The target is a NUMOD4 domain-containing protein from Streptomyces.

Target sequence: MTEQWRSVEGFPGYQVSDEGRVVGRRGRVLNPGVCPRGYTRVILMRDAKRYNRSIHRLVLRAFADAPQESGVVGAHLNGNPRDNRLANLKWVSQSENLSHRKEHGTELLGERNGRAKLTEDDVRTIRKLAAIGRTCASLADEYDVMRGTVNKVITRESWRHVA

Starting nanobody, numbered sequentially along its chain: QVQLQESGGGLVQAGGSLRLSCAASGTRSSIIWDGWYRQAPGKQREWVAGIFPGGVTSYADFVKGRFTISRDNAKNTVFLQMNSLKPEDTAVYYCNRLTPSNLNKKRPWGKGTQVTVSS

In silico complex, binder last:
Amino acid sequence: MTEQWRSVEGFPGYQVSDEGRVVGRRGRVLNPGVCPRGYTRVILMRDAKRYNRSIHRLVLRAFADAPQESGVVGAHLNGNPRDNRLANLKWVSQSENLSHRKEHGTELLGERNGRAKLTEDDVRTIRKLAAIGRTCASLADEYDVMRGTVNKVITRESWRHVA
Amino acid sequence: QVQLQESGGGLVQAGGSLRLSCAASGTRSSIIWDGWYRQAPGKQREWVAGIFPGGVTSYADFVKGRFTISRDNAKNTVFLQMNSLKPEDTAVYYCNRLTPSNLNKKRPWGKGTQVTVSS
């Protein structure tokens, strides 16, 4: 199969491949950083700001269907967090992700359960930024949540108790 | 392998325009990215503009809307339209192409095309 390339959503100067490579606006293949847990990340530039992004999520967002529900995460099917080929990646629920991690000997750090990725302060900030023109897509990417999750925050379908 | 040849440079007065061409030949392969760089005497080569297959373009800050990169896939040619030229745009201009076959390799530079902007 020939390696396929698609634009990174929200970062028009970057493309990501289904093999987990990222190319920037200057035509250089980005050298990913590896955190102590083995996940690979790249720094993307937009409007003179640095954005740290996990490669496996970039691949999934570019090549897989958008997640339909909040609480889904990107998972490595073989348990190797450095293997970012599309064939090794899937959007999964948090409970599926925990099962996969136990099976492959990896653990969640900075755990999420349902709405754990957002705090009440995050929700207030998202609503303020949306009111001044930030898109659901950009906010979802910044807070590492699904676009539908941001939309429900903005429409107050979720987090109704937060002003 | 892909071979690139720059052309279209020349001498022009400040405020003038030039259109640079980058003709690609040799083995056809998928294109990941095409771009233009430039190098003035005594300076490091610097990125000018880039284009991805979907038509998404990017420009260095110093371009400020004066240059436009484009691609003609039928002619396998990349263009740099340069308007409102300034003396500081004087340099040798190079094109470069990223393909699946050269992702992890140092990509050689061509001879380039000289652009000279007189005041």

All structures and outcomes here are computed predictions, and none has been tested experimentally.

Problem: What is your best estimate of whether Gly50Asn+Leu98Tyr strengthens, weakens or preserves the starting design's binding?

Solution: It greatly weakens it, by this estimate, and the starting design remains the template for further mutations. In CDR2, Gly50 grazes the target's Arg25, while Leu98 in CDR3 rests against the target's Val23. Both replacements add bulk and may crowd the interface, but the variant has no reliable placement to confirm this.

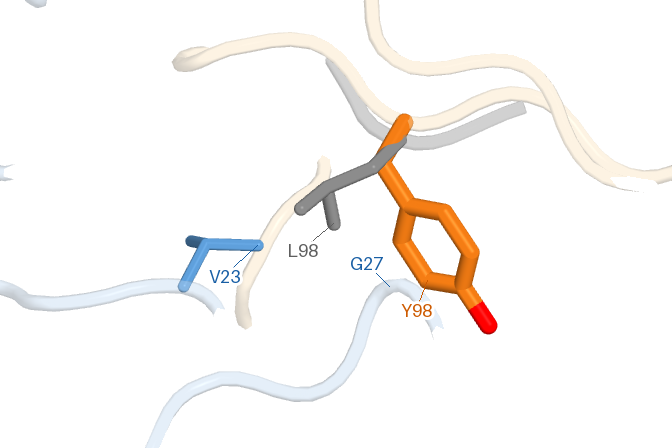
Leu98Tyr overlaid on the template's pose near target Val23 and Gly27, with the old side chain gray, the new one orange and target residues blue. These views use one predicted model apiece and draw its polar contacts as dashes; the discussion ignores those that don't recur across predictions.

Problem: Determine whether Ser58Asp+Tyr59Ser retains, exceeds or falls short of the template's predicted binding.

Solution: It falls far short and is dropped. In the template's CDR2, Ser58 lies against the target's Arg25 and Tyr59 only brushes it. Aspartate might seem a natural partner for arginine, yet no convincing complex forms, and the old contacts do not explain why.

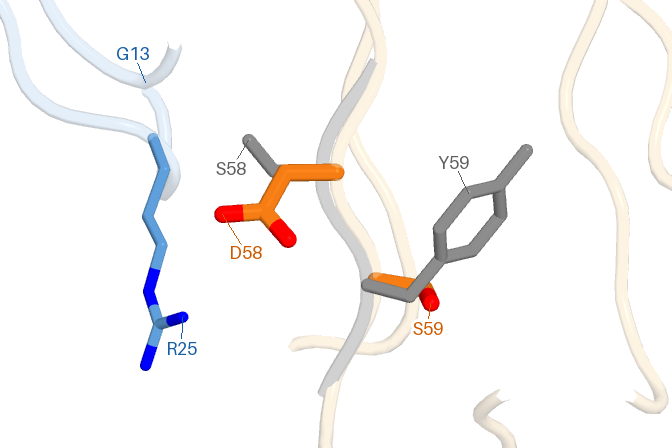
Ser58Asp+Tyr59Ser overlaid on the template's pose near target Gly13 and Arg25.

Problem: Is Leu103Phe+Arg107Ile predicted to bind more tightly or more loosely than the template?

Solution: Much more loosely, with no dependable pose. The template, which stays, uses Leu103 in CDR3 to contact the target's Arg21 and Val29, and Arg107 to hydrogen-bond to the backbone of the target's Gly27. Isoleucine's side chain cannot hydrogen-bond and phenylalanine needs more room, so either could be responsible.

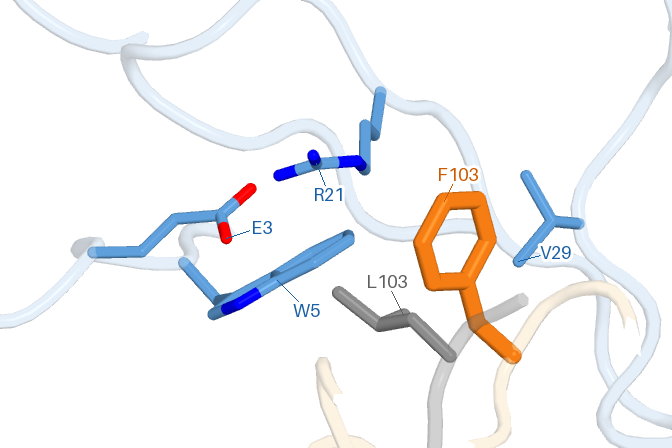
Leu103Phe near target Trp5, Arg21 and Val29.

Problem: If I introduce Pro53Val+Asn104Val, does predicted binding go down?

Solution: No, it goes up, and this variant becomes the template. Pro53 in CDR2 only skims the target's Gln15, whereas Val53 settles against Trp5 on a target strand. Position 104 in CDR3 makes no lasting contact either way. The new hydrophobic contact or the removal of a rigid proline may explain the gain, which comes despite framework Trp47 losing its hydrogen bond to the backbone of the target's Arg25.

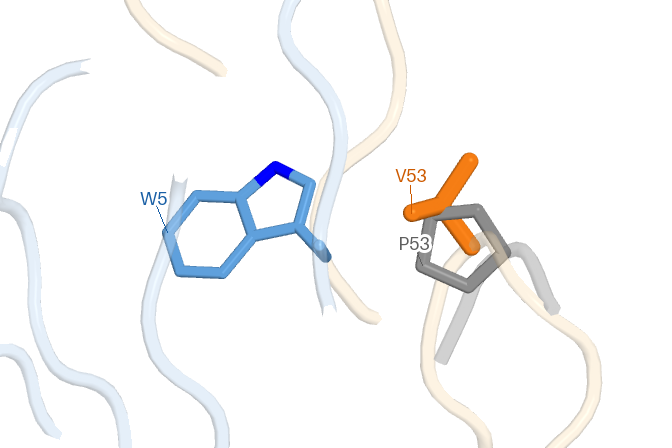
Pro53Val beside target Trp5, with the old binder overlaid on the new pose.

Problem: Would you expect Phe52Arg+Leu98Met to strengthen, weaken or preserve binding?

Solution: It weakens it sharply, by this estimate, so neither mutation is kept. Phe52 in CDR2 covers the target's Gln15, Val23 and Arg25, and Leu98 now touches the target's Val23 and Val29. The variant cannot be placed with confidence. Arginine would put positive charge near the target's Arg25, a plausible penalty, though the more flexible methionine may also contribute.

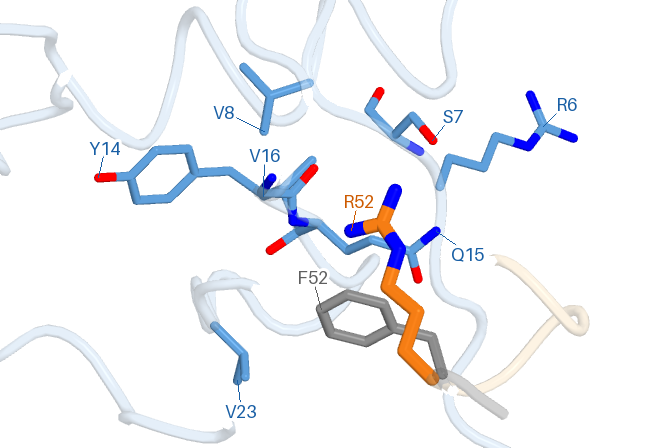
Phe52Arg overlaid on the template's pose near target Tyr14, Gln15 and Val23.

Problem: Does Ile32Val+Trp33His retain, exceed or fall short of the template's modelled binding?

Solution: It retains it, and the template is unchanged. In CDR1, Val32 meets the target's Trp5 just as isoleucine does. Trp33 lies along the target's Arg25–Gly27 loop and hydrogen-bonds to the Arg25 backbone. His33 keeps that bond and adds one to the Gly27 backbone, but gives up packing against Arg26. Elsewhere, the binder's Trp47 regains its hydrogen bond and Phe52 reaches the target's Gly13 and Tyr14. Gains and losses appear to cancel.

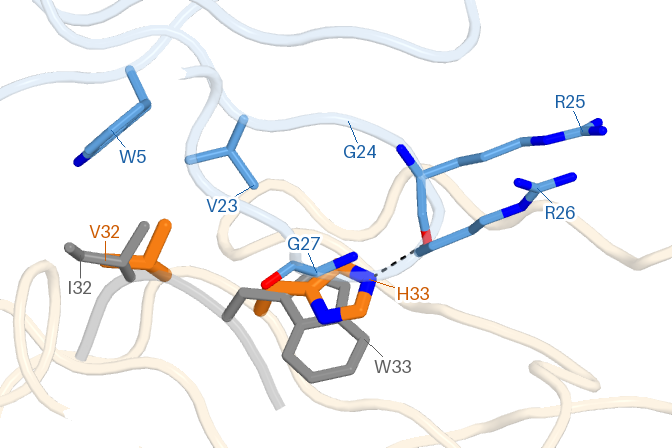
Ile32Val+Trp33His near target Trp5, Arg25, Arg26 and Gly27.

Problem: Could you tell me whether Trp33Gly+Ser58Tyr is expected to bind more tightly or more loosely than the template?

Solution: Far more loosely, and it is discarded without a credible pose. Glycine removes the whole ring that the binder lays along the target's Arg25–Gly27 loop, a likely cost. Tyrosine also replaces a small neighbor of that arginine with a large one, and its effect cannot be separated.

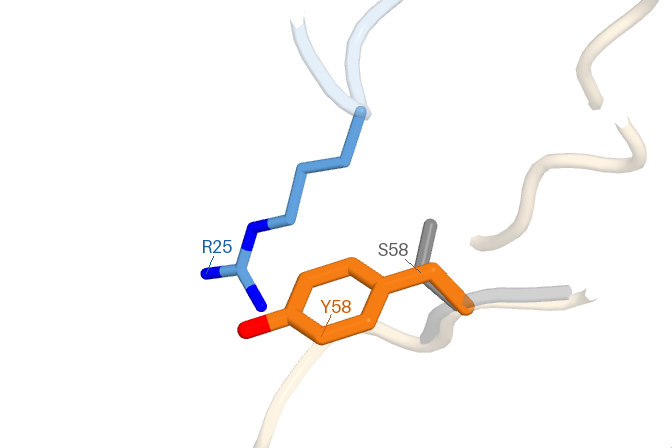
Ser58Tyr overlaid on the template's pose beside target Arg25.

Problem: So if I introduce Trp33His+Val53Ile+Ser58Gln, does modelled binding drop?

Solution: Yes, steeply, and the template stands. The variant's placement is uncertain. His33 is tolerated alongside Val32, so suspicion falls more on the larger side chains at position 53, against the target's Trp5, and position 58, against its Arg25, or on the combination.

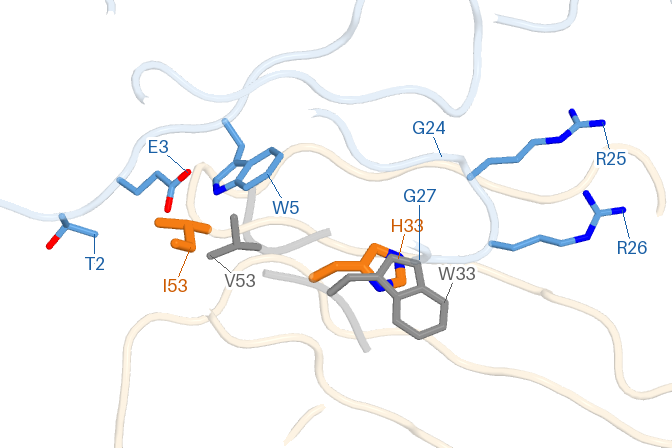
Trp33His+Val53Ile near target Trp5, Arg25, Arg26 and Gly27.

Problem: What is your estimate for Phe52Trp+Leu98Ser: does it strengthen, weaken or preserve binding?

Solution: It weakens it greatly, by this estimate, and is set aside. In the template, Phe52 and Leu98 both contact the target's Val23. Tryptophan may be too large there, and serine offers little hydrophobic surface. With no trustworthy complex, both explanations remain inferences.

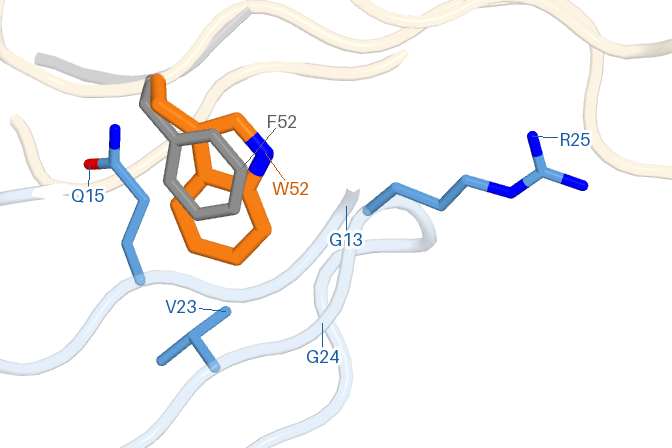
Phe52Trp overlaid on the template's pose near target Gln15, Val23 and Arg25.

Problem: Determine whether Val53Tyr+Leu98Tyr retains, exceeds or falls short of the template's computed binding.

Solution: It falls well short, with no clear docking position, and is not carried forward. Large, polar-tipped rings replace the compact side chains facing the target's Trp5 and its Val23 and Val29. Tyr98 also appears in the first variant, which suggests a poor fit there without isolating it.

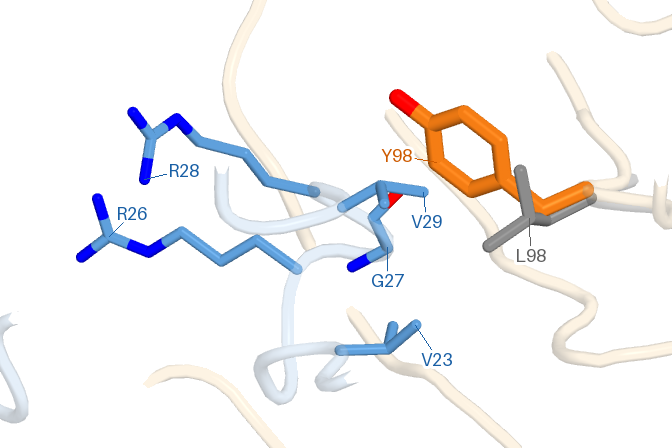
Leu98Tyr overlaid on the template's pose near target Val23, Arg26 and Val29.

Problem: Would Ile32Lys+Val53Ile be predicted to bind more tightly or more loosely than the template?

Solution: Much more loosely, so the template stays. Its Ile32 and Val53 both lean on the target's Trp5, and the variant finds no secure placement. Lysine may put a charge where hydrophobic packing is preferred, but Ile53, shared with an earlier large loss, is also suspect.

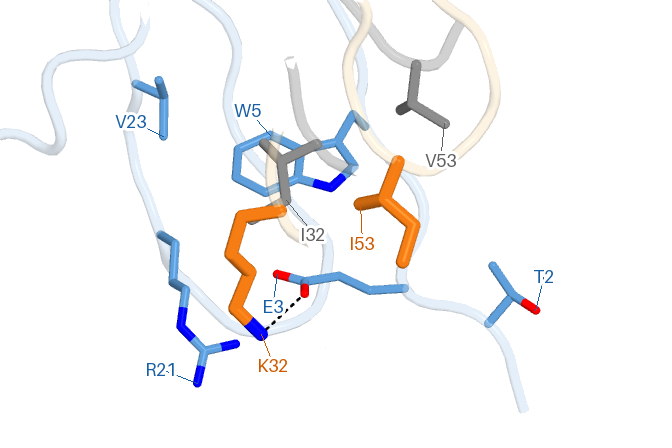
Ile32Lys+Val53Ile near target Glu3, Trp5 and Val23.

Problem: If I make Ser58Asn+Pro100Arg, does expected binding go down?

Solution: No, it rises, and both mutations enter the template. Pro100 in CDR3 hardly reaches the target's Glu3 and Arg21. Arg100 forms salt bridges with Glu3 and Glu19, both in target loops, although it also approaches the like-charged Arg21. Asn58 keeps serine's contact with the target's Arg25, and the binder's Trp47 recovers its hydrogen bond to that residue's backbone. The salt bridges are the likeliest source of the gain, though Arg100 is not tried alone.

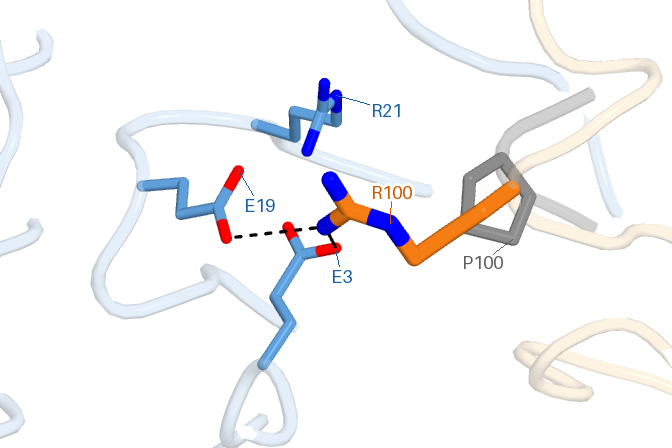
Pro100Arg near target Glu3, Glu19 and Arg21.

Problem: Could you estimate whether Val53Gly+Gly54Asp+Val104Asn strengthens, weakens or preserves binding?

Solution: It strengthens it, by this estimate, and becomes the template. Gly53 gives up valine's contact with the target's Trp5, while Asp54 adds a hydrogen bond to the target's Gln15 where glycine has no lasting contact. Position 104 returns to asparagine, still without a stable partner. Glycine's flexibility may help CDR2 present the aspartate. Evidently, the Val53 contact is dispensable in this setting.

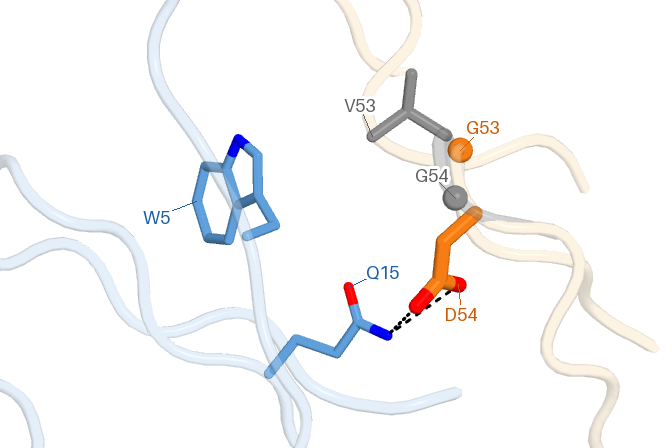
Val53Gly+Gly54Asp near target Trp5 and Gln15.

Problem: Does Asn58Phe+Leu103Ile retain, exceed or fall short of the template's predicted binding?

Solution: It retains it and is not adopted. Phe58 keeps the contact with the target's Arg25 and extends to Pro12 and Gly13. Ile103 touches the target's Trp5 and Val29 as well as Arg21, leucine's only partner in this template, and the binder's Phe52 picks up the target's Gly24. The broader contact brings no clear gain, but it suggests that bulk alone does not explain the earlier losses involving position 58.

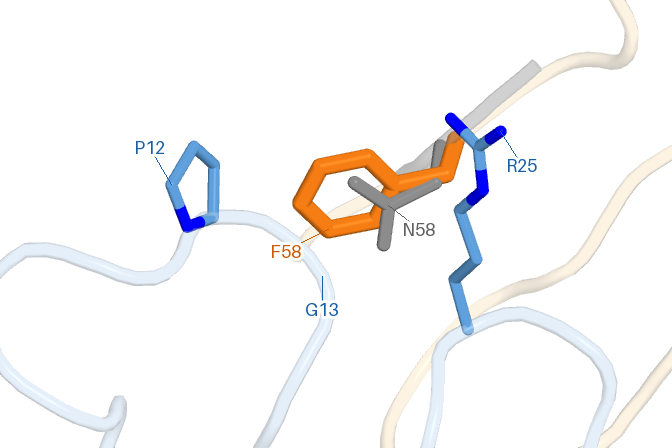
Asn58Phe near target Pro12, Gly13 and Arg25.

Problem: Please tell me whether Phe52Leu+Asp54Glu is predicted to bind more tightly or more loosely than the template.

Solution: Far more loosely, and it is dropped with its pose unresolved. Leucine lacks the flat ring that spans the target's Gly13, Gln15, Val23 and Arg25. Glutamate keeps aspartate's charge, but its extra length may spoil the hydrogen bond to the target's Gln15.

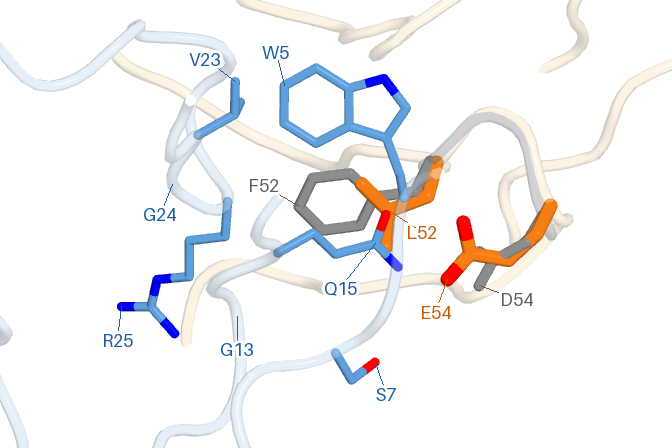
Phe52Leu+Asp54Glu overlaid on the template's pose near target Gln15, Val23 and Arg25.

Problem: So if I introduce Ser30Arg+Leu103Asn, does computed binding go down?

Solution: Yes, a long way, leaving no convincing complex and the template unchanged. Ser30 in CDR1 only grazes the target's Thr2, while Leu103 rests against its Arg21. Since isoleucine is tolerated at 103, losing a hydrophobic side chain is a plausible cause, though the long, charged Arg30 could also interfere.

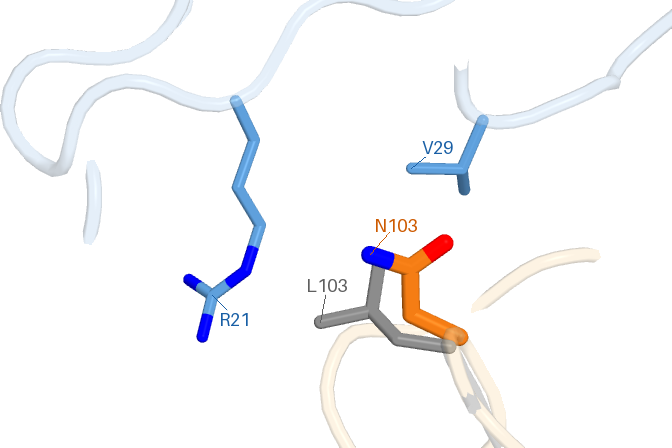
Leu103Asn overlaid on the template's pose near target Arg21 and Val29.

The best design overall differs from the start by Pro53Gly+Gly54Asp+Ser58Asn+Pro100Arg. It is predicted to bind far better, with a confidently modelled interface.

Final sequence: QVQLQESGGGLVQAGGSLRLSCAASGTRSSIIWDGWYRQAPGKQREWVAGIFGDGVTNYADFVKGRFTISRDNAKNTVFLQMNSLKPEDTAVYYCNRLTRSNLNKKRPWGKGTQVTVSS

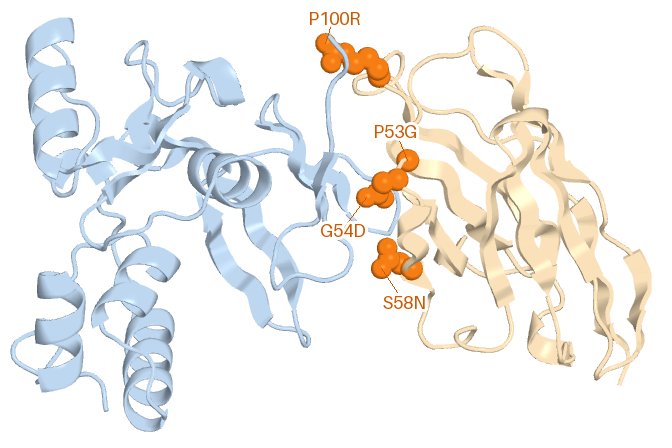
The final complex, with the target pale blue, the binder pale orange and side chains that differ from the start as orange spheres.

The predictions favor a binder that holds the backbone of the target's Arg25–Gly27 loop with hydrogen bonds from Trp33, Tyr37, Trp47 and Arg107. Position 33 suits a ring that can hydrogen-bond, with histidine tolerated in one pairing. Beside that loop, they favor Phe52 and Leu98 over the target's Val23, isoleucine or valine at 32 against its Trp5, and leucine or isoleucine at 103 against its Arg21.

Around this core, they favor Arg100 reaching the target's Glu3 and Glu19, and Asp54, preceded by glycine, meeting its Gln15. Position 58 accepts serine, asparagine or phenylalanine beside the target's Arg25.

They argue against replacing Phe52 or Leu98, stripping the ring from 33, placing isoleucine or tyrosine at 53, or making 32 or 103 polar. Every such variant fares far worse, but each carries more than one mutation, so these cautions are inferred from combinations.